Designing a minibinder against a MarR family regulator from Aeromicrobium

The surface this binder covers is formed mainly by one helix of the target, where hydrophobic side chains lie among charged ones, together with part of another helix and nearby loops and strands. The target is a MarR family winged helix-turn-helix transcriptional regulator from Aeromicrobium.

Target sequence: MTQPSDVLFDQLQEFLQRVMCVMQMRAGDLTVDIDLTFNQARTVFVLAAAPEPMAISAIAEQIGISVAAQGRVIDRLVKLQVVERRESPTDRRVKLVSLAPRGMELAVVHGERRAQALREVVGRIPADHCARLSAALEPLLAGDLLRANPSTPEAQENPL

Starting binder, 63 residues: SEELLERVLKLFAELFSGGDEIDKQLFKFFLSKYSSYKSQGPEALKSFLRSFIELLKERKERR

The predicted pose of the binder on its target:
């Protein structure tokens, strides 16, 4: 018997692929348009979402690469004037990284292109289906269930 | 410095007349980061504002 979660997984996978296809047709990719590598672009998005400058090790952990590799990514992004690196005011041995204005521009342009692509996809959906999808999503988004780090201890048993 | 901030704000005002959503979102992003750079000290703030002035001048020239 097919589980409801198996059906939903397949549907979400196809939906996301179609949205990404529209996004590529409309927006391009930072690696294509602006000559950033995959990890350089991911670093920009991590920093765009961060409320404060980040240590290199924290970025590396979030990206999932070694600290040494992240350091090389940061070196290149500094040369491209996409990010800035400064010593922590409380510990000179710690380097903090933040977006430079050019990096902010890149993040904003990409984010707006993604939003326009999503608006285009949603605009194809009949109003009654939009209402049903919205009603289904609302309780899921109101709680912690879909947050990157759920607040319950049992969620930590299977973090990977 | 206060002069550099005024230049940034003036450049944004000129760009806003073009109606580009990117410039409006960039302004929101600038504001969200301003306090952080200000708290890092006057040299960090000055460098940030100068870099932003150069970016905005480039954006204006592209129009």
């Amino acid at each position: 018997m097919t589980q409801p979660s198996d059906v939903l997984f397949d549907q979400l996978q196809e939906f996301l692929q179609r949205v990404m296809c529209v996004m590529q047709m409309r927006a391009g990719d930072l690696t294509v348009d602006i000559d950033l590598t995959f990890n350089q672009a991911r670093t920009v998005f991590v920093l765009a979402a961060a409320p404060e400058p980040m240590a290199i090790s924290a970025i590396a952990e979030q990206i999932g690469i070694s600290v040494a590799a992240q350091g090389r990514v940061i070196d290149r992004l500094v040369k491209l004037q996409v990010v800035e690196r400064r010593e922590s005011p409380t510990d000179r041995r710690v380097k903090l990284v933040s977006l430079a204005p050019r990096g902010m521009e890149l993040a904003v342009v990409h984010g707006e292109r993604r939003a326009q692509a999503l608006r285009e996809v949603v605009g194809r959906i009949p109003a009654d289906h939009c209402a049903r999808l919205s009603a289904a999503l609302e309780p899921l988004l109101a709680g912690d269930l879909l947050r990157a780090n759920p607040s319950t201890p049992e969620a930590q048993e299977n973090p990977l | 410095s206060e002069e550099l901030l005024e230049r940034v704000l003036k450049l944004f005002a000129e760009l806003f007349s073009g109606g580009d959503e990117i410039d409006k979102q960039l302004f929101k992003f600038f504001l969200s980061k301003y306090s952080s750079y200000k708290s890092q000290g006057p040299e960090a703030l000055k460098s940030f504002l100068r870099s932003f002035i150069e970016l905005l001048k480039e954006r204006k020239e592209r129009r």

All structures and binding outcomes here are computed predictions, not measurements.

The binder lays its second and third helices against the target helix that includes Pro101 to Glu112, and helix 2 also reaches the target loop at Ala50 to Pro53. Each design makes one or more swaps in the template, meaning the best design so far.

1. E58Q replaces binder Glu58, which forms a salt bridge from helix 3 to target Arg102. After this swap, the binder is predicted to show about the same affinity as the template, which is kept. Gln58 has no steady contact, suggesting that the bridge contributes little.

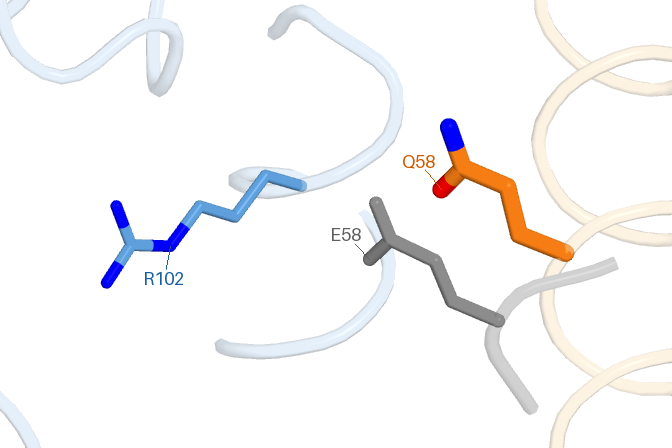
E58Q near target Arg102, with the old side chain in gray, the new one in orange and the target in blue. Dashes in these pictures mark polar contacts in a single prediction; the text follows the consensus of the predictions, so the two can differ.

2. E58I gives up the same bridge to target Arg102, this time for a branched hydrophobic side chain. The swap has a neutral influence on modelled binding, and the template stays. Ile58 also finds no lasting partner. Exposed ion pairs often gain little over contact with water, which may explain both results.

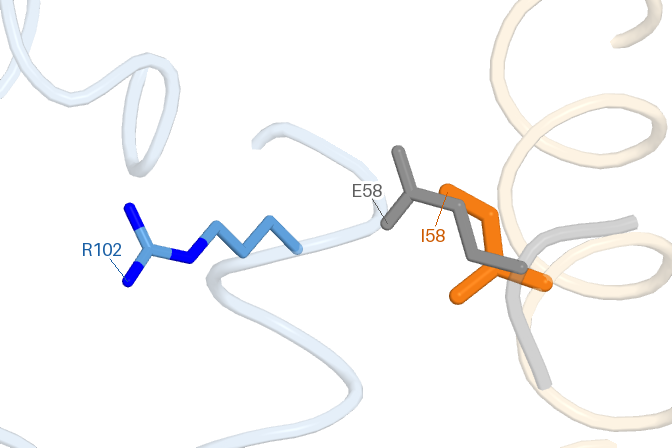
E58I beside target Arg102.

3. L26A/F29G/Q40H alters helix 2. Binder Leu26 rests on target Glu105 and Val108, binder Phe29 on target Ala48, Leu99, Met104 and Val108, and binder Gln40 grazes target Pro53 and Arg86. For this design, predicted binding is far lower. No reliable pose emerges. Stripping two large hydrophobic side chains is a likely cause, and glycine also weakens helices, but the swaps are not tested separately.

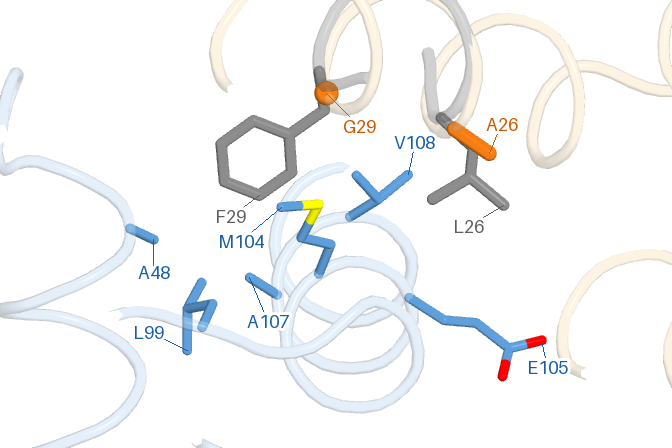
L26A and F29G laid onto the template's pose, with target Ala48, Leu99, Met104, Glu105 and Val108.

4. L26F enlarges binder Leu26, which lies against target Glu105 and Val108. The sequence containing it is predicted to bind more tightly and becomes the template. Phe26 keeps both contacts and adds target Val109, so the ring probably covers this helix face more fully. Elsewhere, binder Lys33 gains a hydrogen bond to the backbone of target Leu47, binder Leu55 reaches target Met104, and binder Glu21 no longer sits near the like charge of target Glu112.

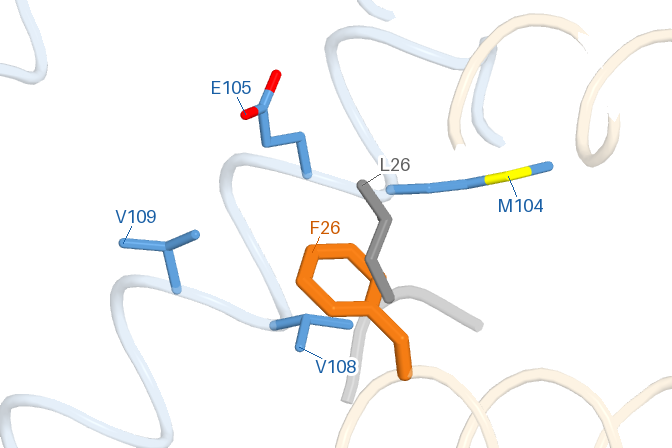
L26F with target Met104, Glu105, Val108 and Val109.

5. Q25L/S36V/L55E involves both helices. Binder Gln25 touches target Glu112, binder Ser36 hydrogen-bonds to the backbone of target Pro51, and binder Leu55 lies on target Pro101, Met104 and Glu105. In short, much worse binding is expected. The binder cannot be placed with confidence. Valine lacks serine's hydroxyl, and the new glutamate would bring negative charge to a partly hydrophobic site beside target Glu105; either could contribute.

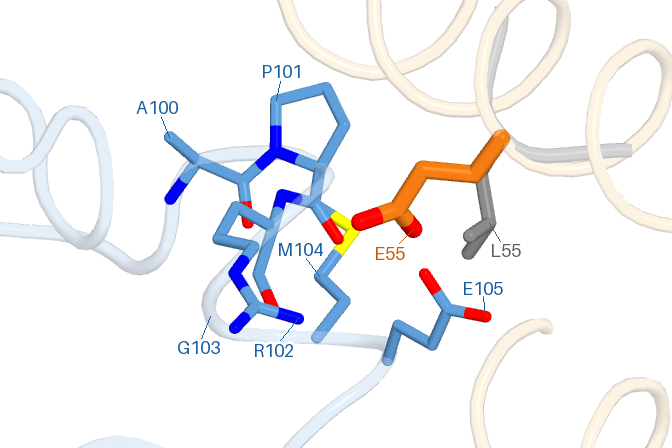
L55E laid onto the template's pose, with target Pro101, Arg102, Met104 and Glu105.

6. I22E/S51D/R62K changes binder Ile22, which touches target Glu112, binder Ser51, which touches target Pro101, and binder Arg62, which pairs with target Glu105. According to the model, these swaps greatly decrease binding. The pose is uncertain. Repulsion between the new binder Glu22 and target Glu112 is plausible, though the other swaps may share the blame.

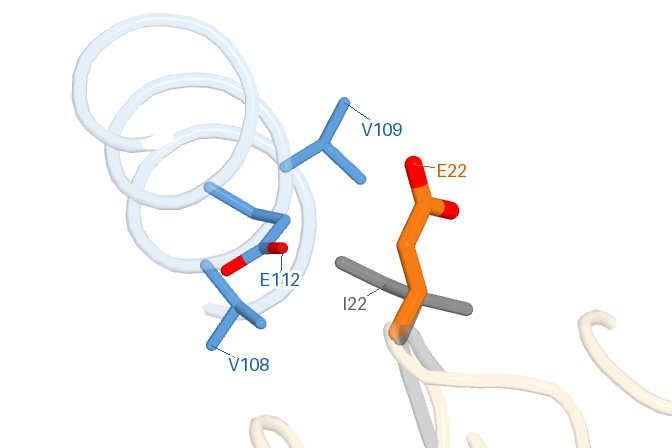
I22E laid onto the template's pose, with target Val108, Val109 and Glu112.

7. F29L/Q40I/S51M replaces binder Phe29, now on target Ala48, Met104 and Val108, binder Gln40, which brushes target Glu52 and Pro53, and binder Ser51, on target Pro101. After these swaps, the binder shows a predicted loss in affinity. Binder Leu29 misses target Ala48, while Ile40 meets target Pro53 and Met51 spreads over target Ala100, Pro101 and Met104. The added packing may be outweighed by changes elsewhere: binder Leu55 and Arg59 both let go of target Glu105, and binder Glu21 again approaches target Glu112.

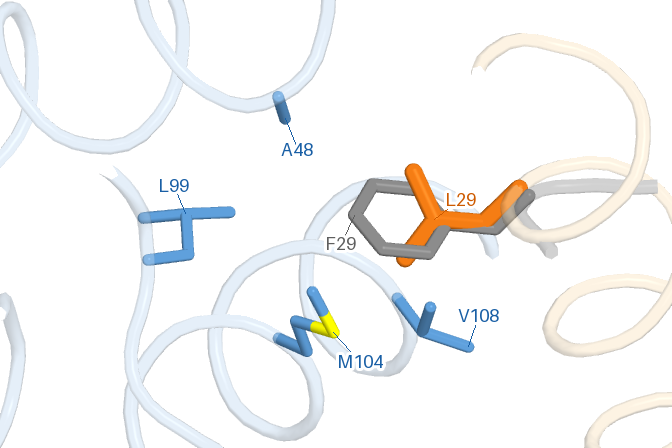
F29L with target Ala48, Leu99, Met104 and Val108.

8. S51K/L55K/R62N alters helix 3, where binder Ser51 and Leu55 share target Pro101, Leu55 also covers target Met104 and Glu105, and Arg62 bridges to that glutamate. The combination strongly disfavors binding in the model. No dependable pose results. Lysines probably suit this hydrophobic patch poorly, and asparagine cannot form the salt bridge.

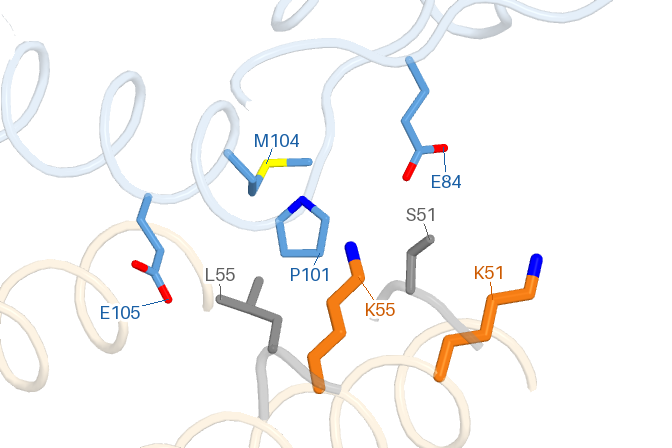
S51K and L55K with target Glu84, Pro101, Met104 and Glu105.

9. L55V shortens binder Leu55, which contacts target Pro101, Met104 and Glu105. For this swap, computed binding is far lower. Val55 trades target Met104 for Arg102. Binder Lys33 loses its hydrogen bond to the backbone of target Ala48, binder Tyr37 leaves target Pro53 for Ser98, and binder Glu21 nears target Glu112. The cost may lie in how this particular template rearranges around valine.

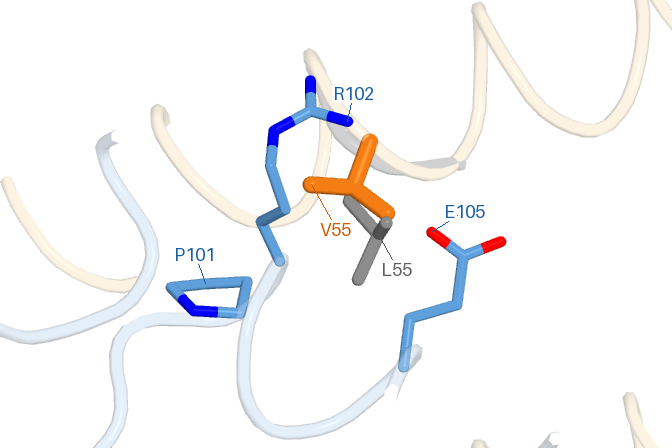
L55V with target Pro101, Arg102 and Glu105, the old binder laid onto the new pose.

10. F48Y adds a hydroxyl to binder Phe48, which leans from helix 3 onto target Met104. This sequence is predicted to bind with about unchanged tightness, so the template stays. Tyr48 keeps the same contact, suggesting that the ring does the work and the hydroxyl is merely tolerated.

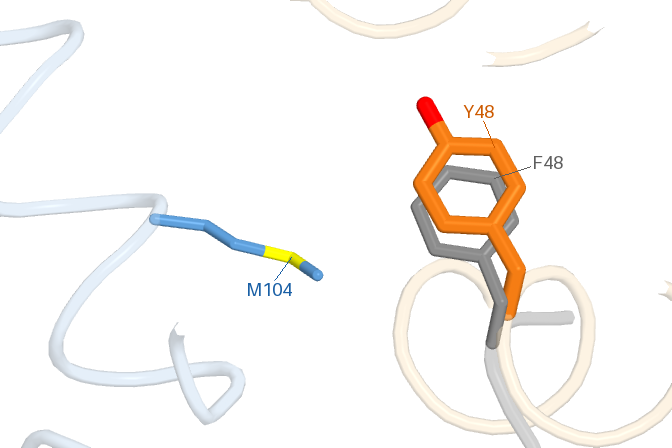
F48Y beside target Met104.

11. F29Y adds a hydroxyl to binder Phe29, which sits against target Ala48, Met104 and Val108. The prediction, in brief, is worse binding. Tyr29 retains the latter two contacts but loses target Ala48. A polar tip probably fits poorly among these nonpolar side chains.

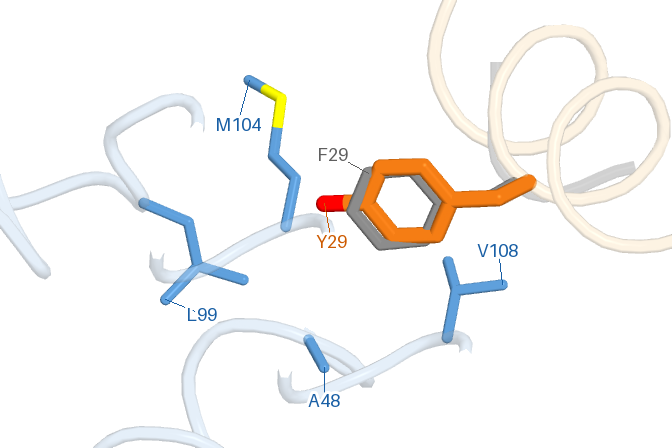
F29Y with target Ala48, Leu99, Met104 and Val108.

12. R62Y replaces binder Arg62, which forms a salt bridge from the end of helix 3 to target Glu105. According to the model, the swap decreases binding. Tyr62 makes no stable contact, so this ion pair seems to matter more than the one at binder position 58.

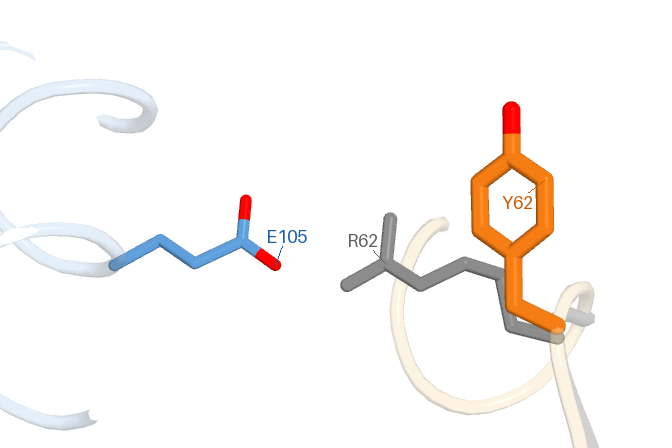
R62Y beside target Glu105.

13. Y37L removes the ring of binder Tyr37, in helix 2, which rests on target Pro53. After this swap, the binder is expected to show a large loss in affinity. Leu37 has no steady partner. Other contacts shift too: binder Lys33 loses its bond to the backbone of target Ala48, and target Met104 exchanges binder Leu55 for Phe26 and Lys33. Leucine may lack the reach to secure this edge of the interface.

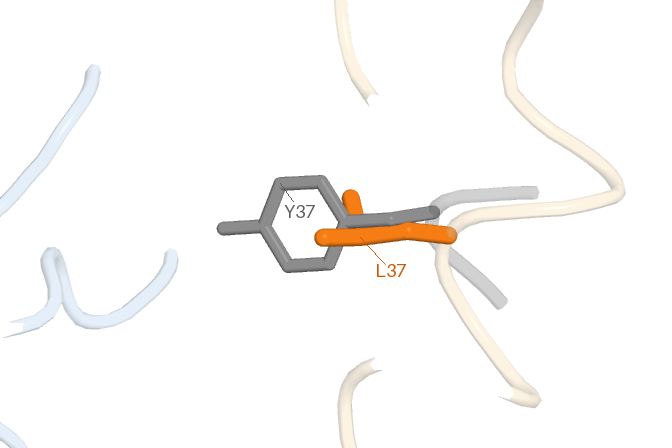
Y37L, with the old binder laid onto the new pose.

14. Q25N/S47K/L55F changes binder Gln25, against target Glu112, binder Ser47, which only skims target Arg86, and binder Leu55, on target Pro101, Met104 and Glu105. Together the swaps strongly disfavor predicted binding. No trustworthy pose is found. A ring at binder position 55 might crowd the target helix, but its effect cannot be separated from the others.

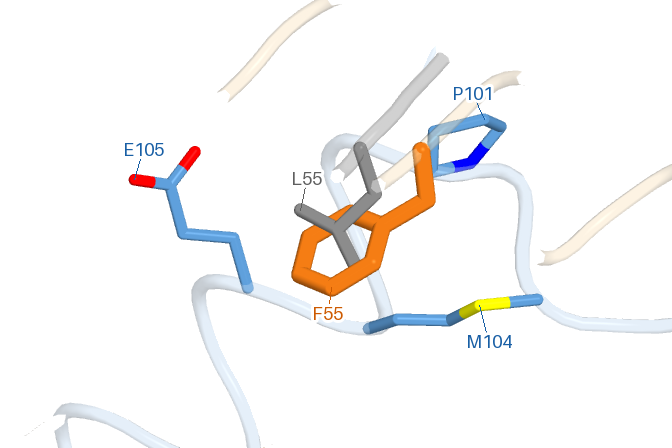
L55F with target Pro101, Met104 and Glu105.

15. F26R puts a charge in place of binder Phe26, which covers target Glu105, Val108 and Val109. For this swap, modelled binding is far lower. Arg26 keeps target Val108, loses Val109 and forms a salt bridge with Glu105, while binder Arg59 loses its own bridge to that residue. The design apparently gives up hydrophobic cover just to exchange one ion pair for another.

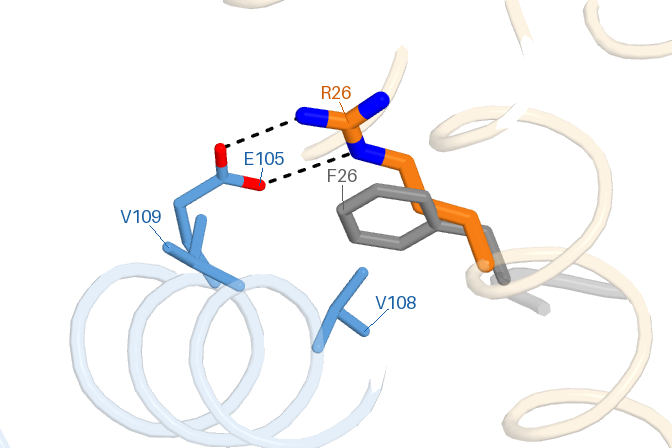
F26R with target Glu105, Val108 and Val109.

16. F29L/S39K/L55V changes binder Phe29, on target Ala48, Met104 and Val108, binder Ser39, a helix 2 residue with no steady contact, and binder Leu55, on target Pro101, Met104 and Glu105. This sequence is predicted to bind more tightly, and all three swaps join L26F in the template. The pose shifts. Binder Lys39 forms a salt bridge with target Glu52, Leu29 rests on target Met104 and Val108, and Val55 on target Pro101, Arg102 and Glu105. Recall that L55V alone fares far worse, and that F29L belongs to a losing combination. The new bridge may favor a pose that suits the smaller side chains, but no swap can be credited alone.

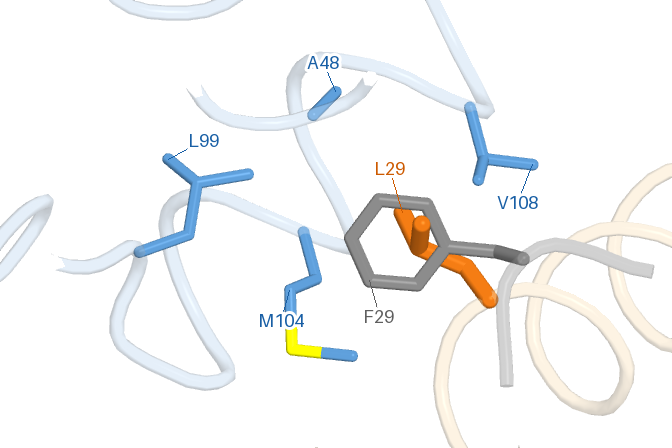
F29L with target Ala48, Leu99, Met104 and Val108.

17. F52M replaces binder Phe52, which presses from helix 3 on target Pro101 and Met104. In short, better binding is expected, and the swap enters the template. Met52 touches the same two residues, while binder Tyr37 loses a hydrogen bond to target Ser98. These contacts do not explain the gain; perhaps the flexible chain fits more comfortably than the ring.

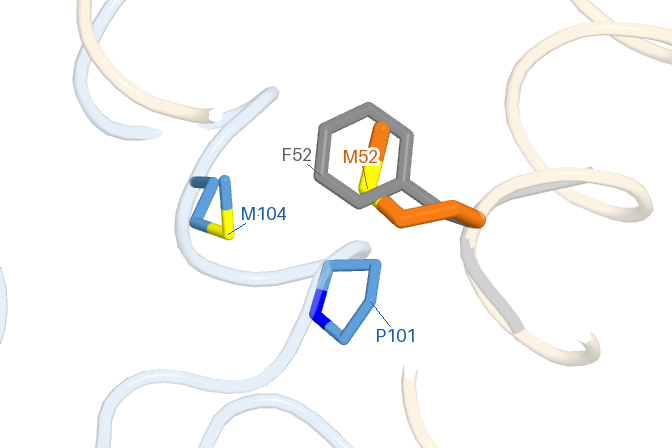
F52M with target Pro101 and Met104.

18. E54D shortens binder Glu54, a helix 3 residue with no lasting target contact. According to the model, this leaves binding essentially unaffected, and the template is kept. Asp54 likewise has no partner and carries the same charge, so the interface probably feels little difference.

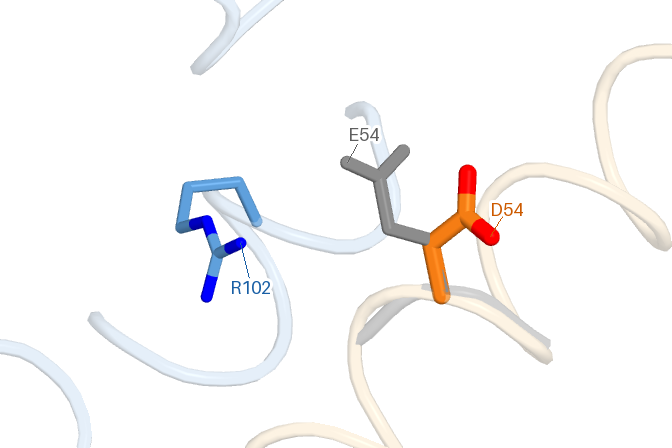
E54D near target Arg102.

19. L29M/Y37E/S51F changes binder Leu29, now on target Ala48, Met104 and Val108, binder Tyr37, which touches target Ser98 and hydrogen-bonds to the backbone of target Leu99, and binder Ser51, on target Pro101. After these swaps, the binder shows a predicted loss in affinity. Binder Met29 loses target Ala48, Glu37 pairs with target Arg86 but lies near the like charge of target Glu84, and Phe51 spreads over target Gln81 and Ala100 to Arg102. Binder Glu54 gains a bridge to target Arg102, yet binder Lys33 loses its hydrogen bonds to the backbone of target Leu47 and Ala48. The new contacts seem not to repay those lost.

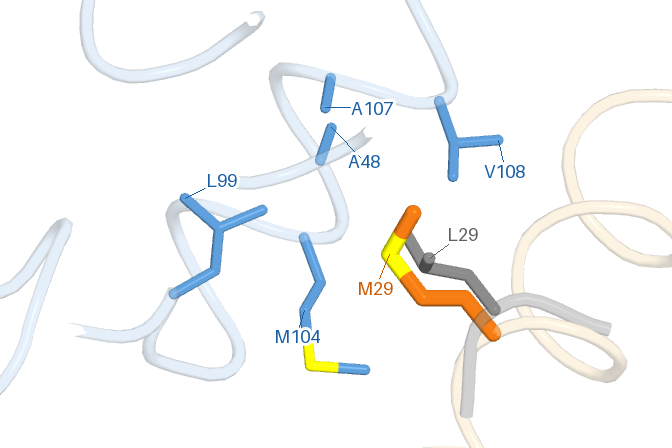
L29M with target Ala48, Leu99, Met104, Ala107 and Val108.

The best binder overall is design 17, carrying L26F/F29L/S39K/F52M/L55V. It is predicted to bind far better than the starting design, and its interface is modelled with confidence.

Final sequence: SEELLERVLKLFAELFSGGDEIDKQFFKLFLSKYSSYKKQGPEALKSFLRSMIEVLKERKERR

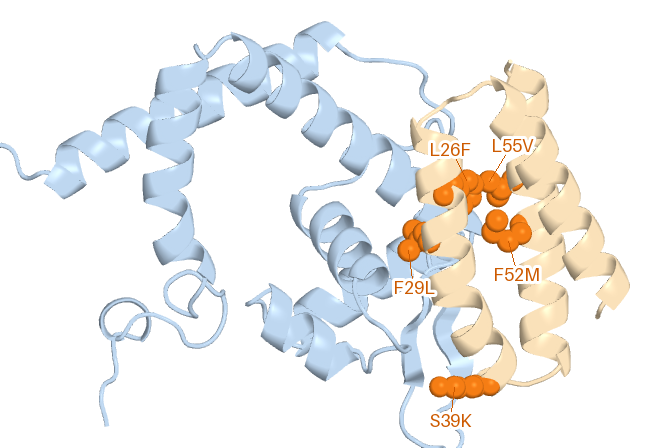
The whole final complex, with the target in pale blue, the binder in pale orange and the side chains that differ from the start as orange spheres.

For this target, the predictions favor a hydrophobic binder face over target Pro101, Met104, Val108 and Val109, supplied by binder positions 22, 26, 29, 48, 52 and 55. Phenylalanine does best of the residues tried at 26, methionine beats phenylalanine at 52, and either phenylalanine or tyrosine serves at 48. Binder Leu29 and Val55 are favored as a package with Lys39, so they should be judged together.

Around that core, the favored design has polar anchors: binder Lys33 bonds to the backbone of target Leu47, Ala48 and Ala50, binder Tyr37 to the backbone of target Leu99, binder Lys39 pairs with target Glu52, and binder Arg59 and Arg62 with target Glu105. Binder positions 54 and 58 tolerate the swaps tried.

The predictions argue against arginine at binder position 26, tyrosine at 29 or 62, and leucine at 37. On the weaker evidence of combined swaps, they also discourage very small residues at 26 and 29, and charges at 22, 51 or 55. A new salt bridge is not enough when it displaces packing and bonds already in place.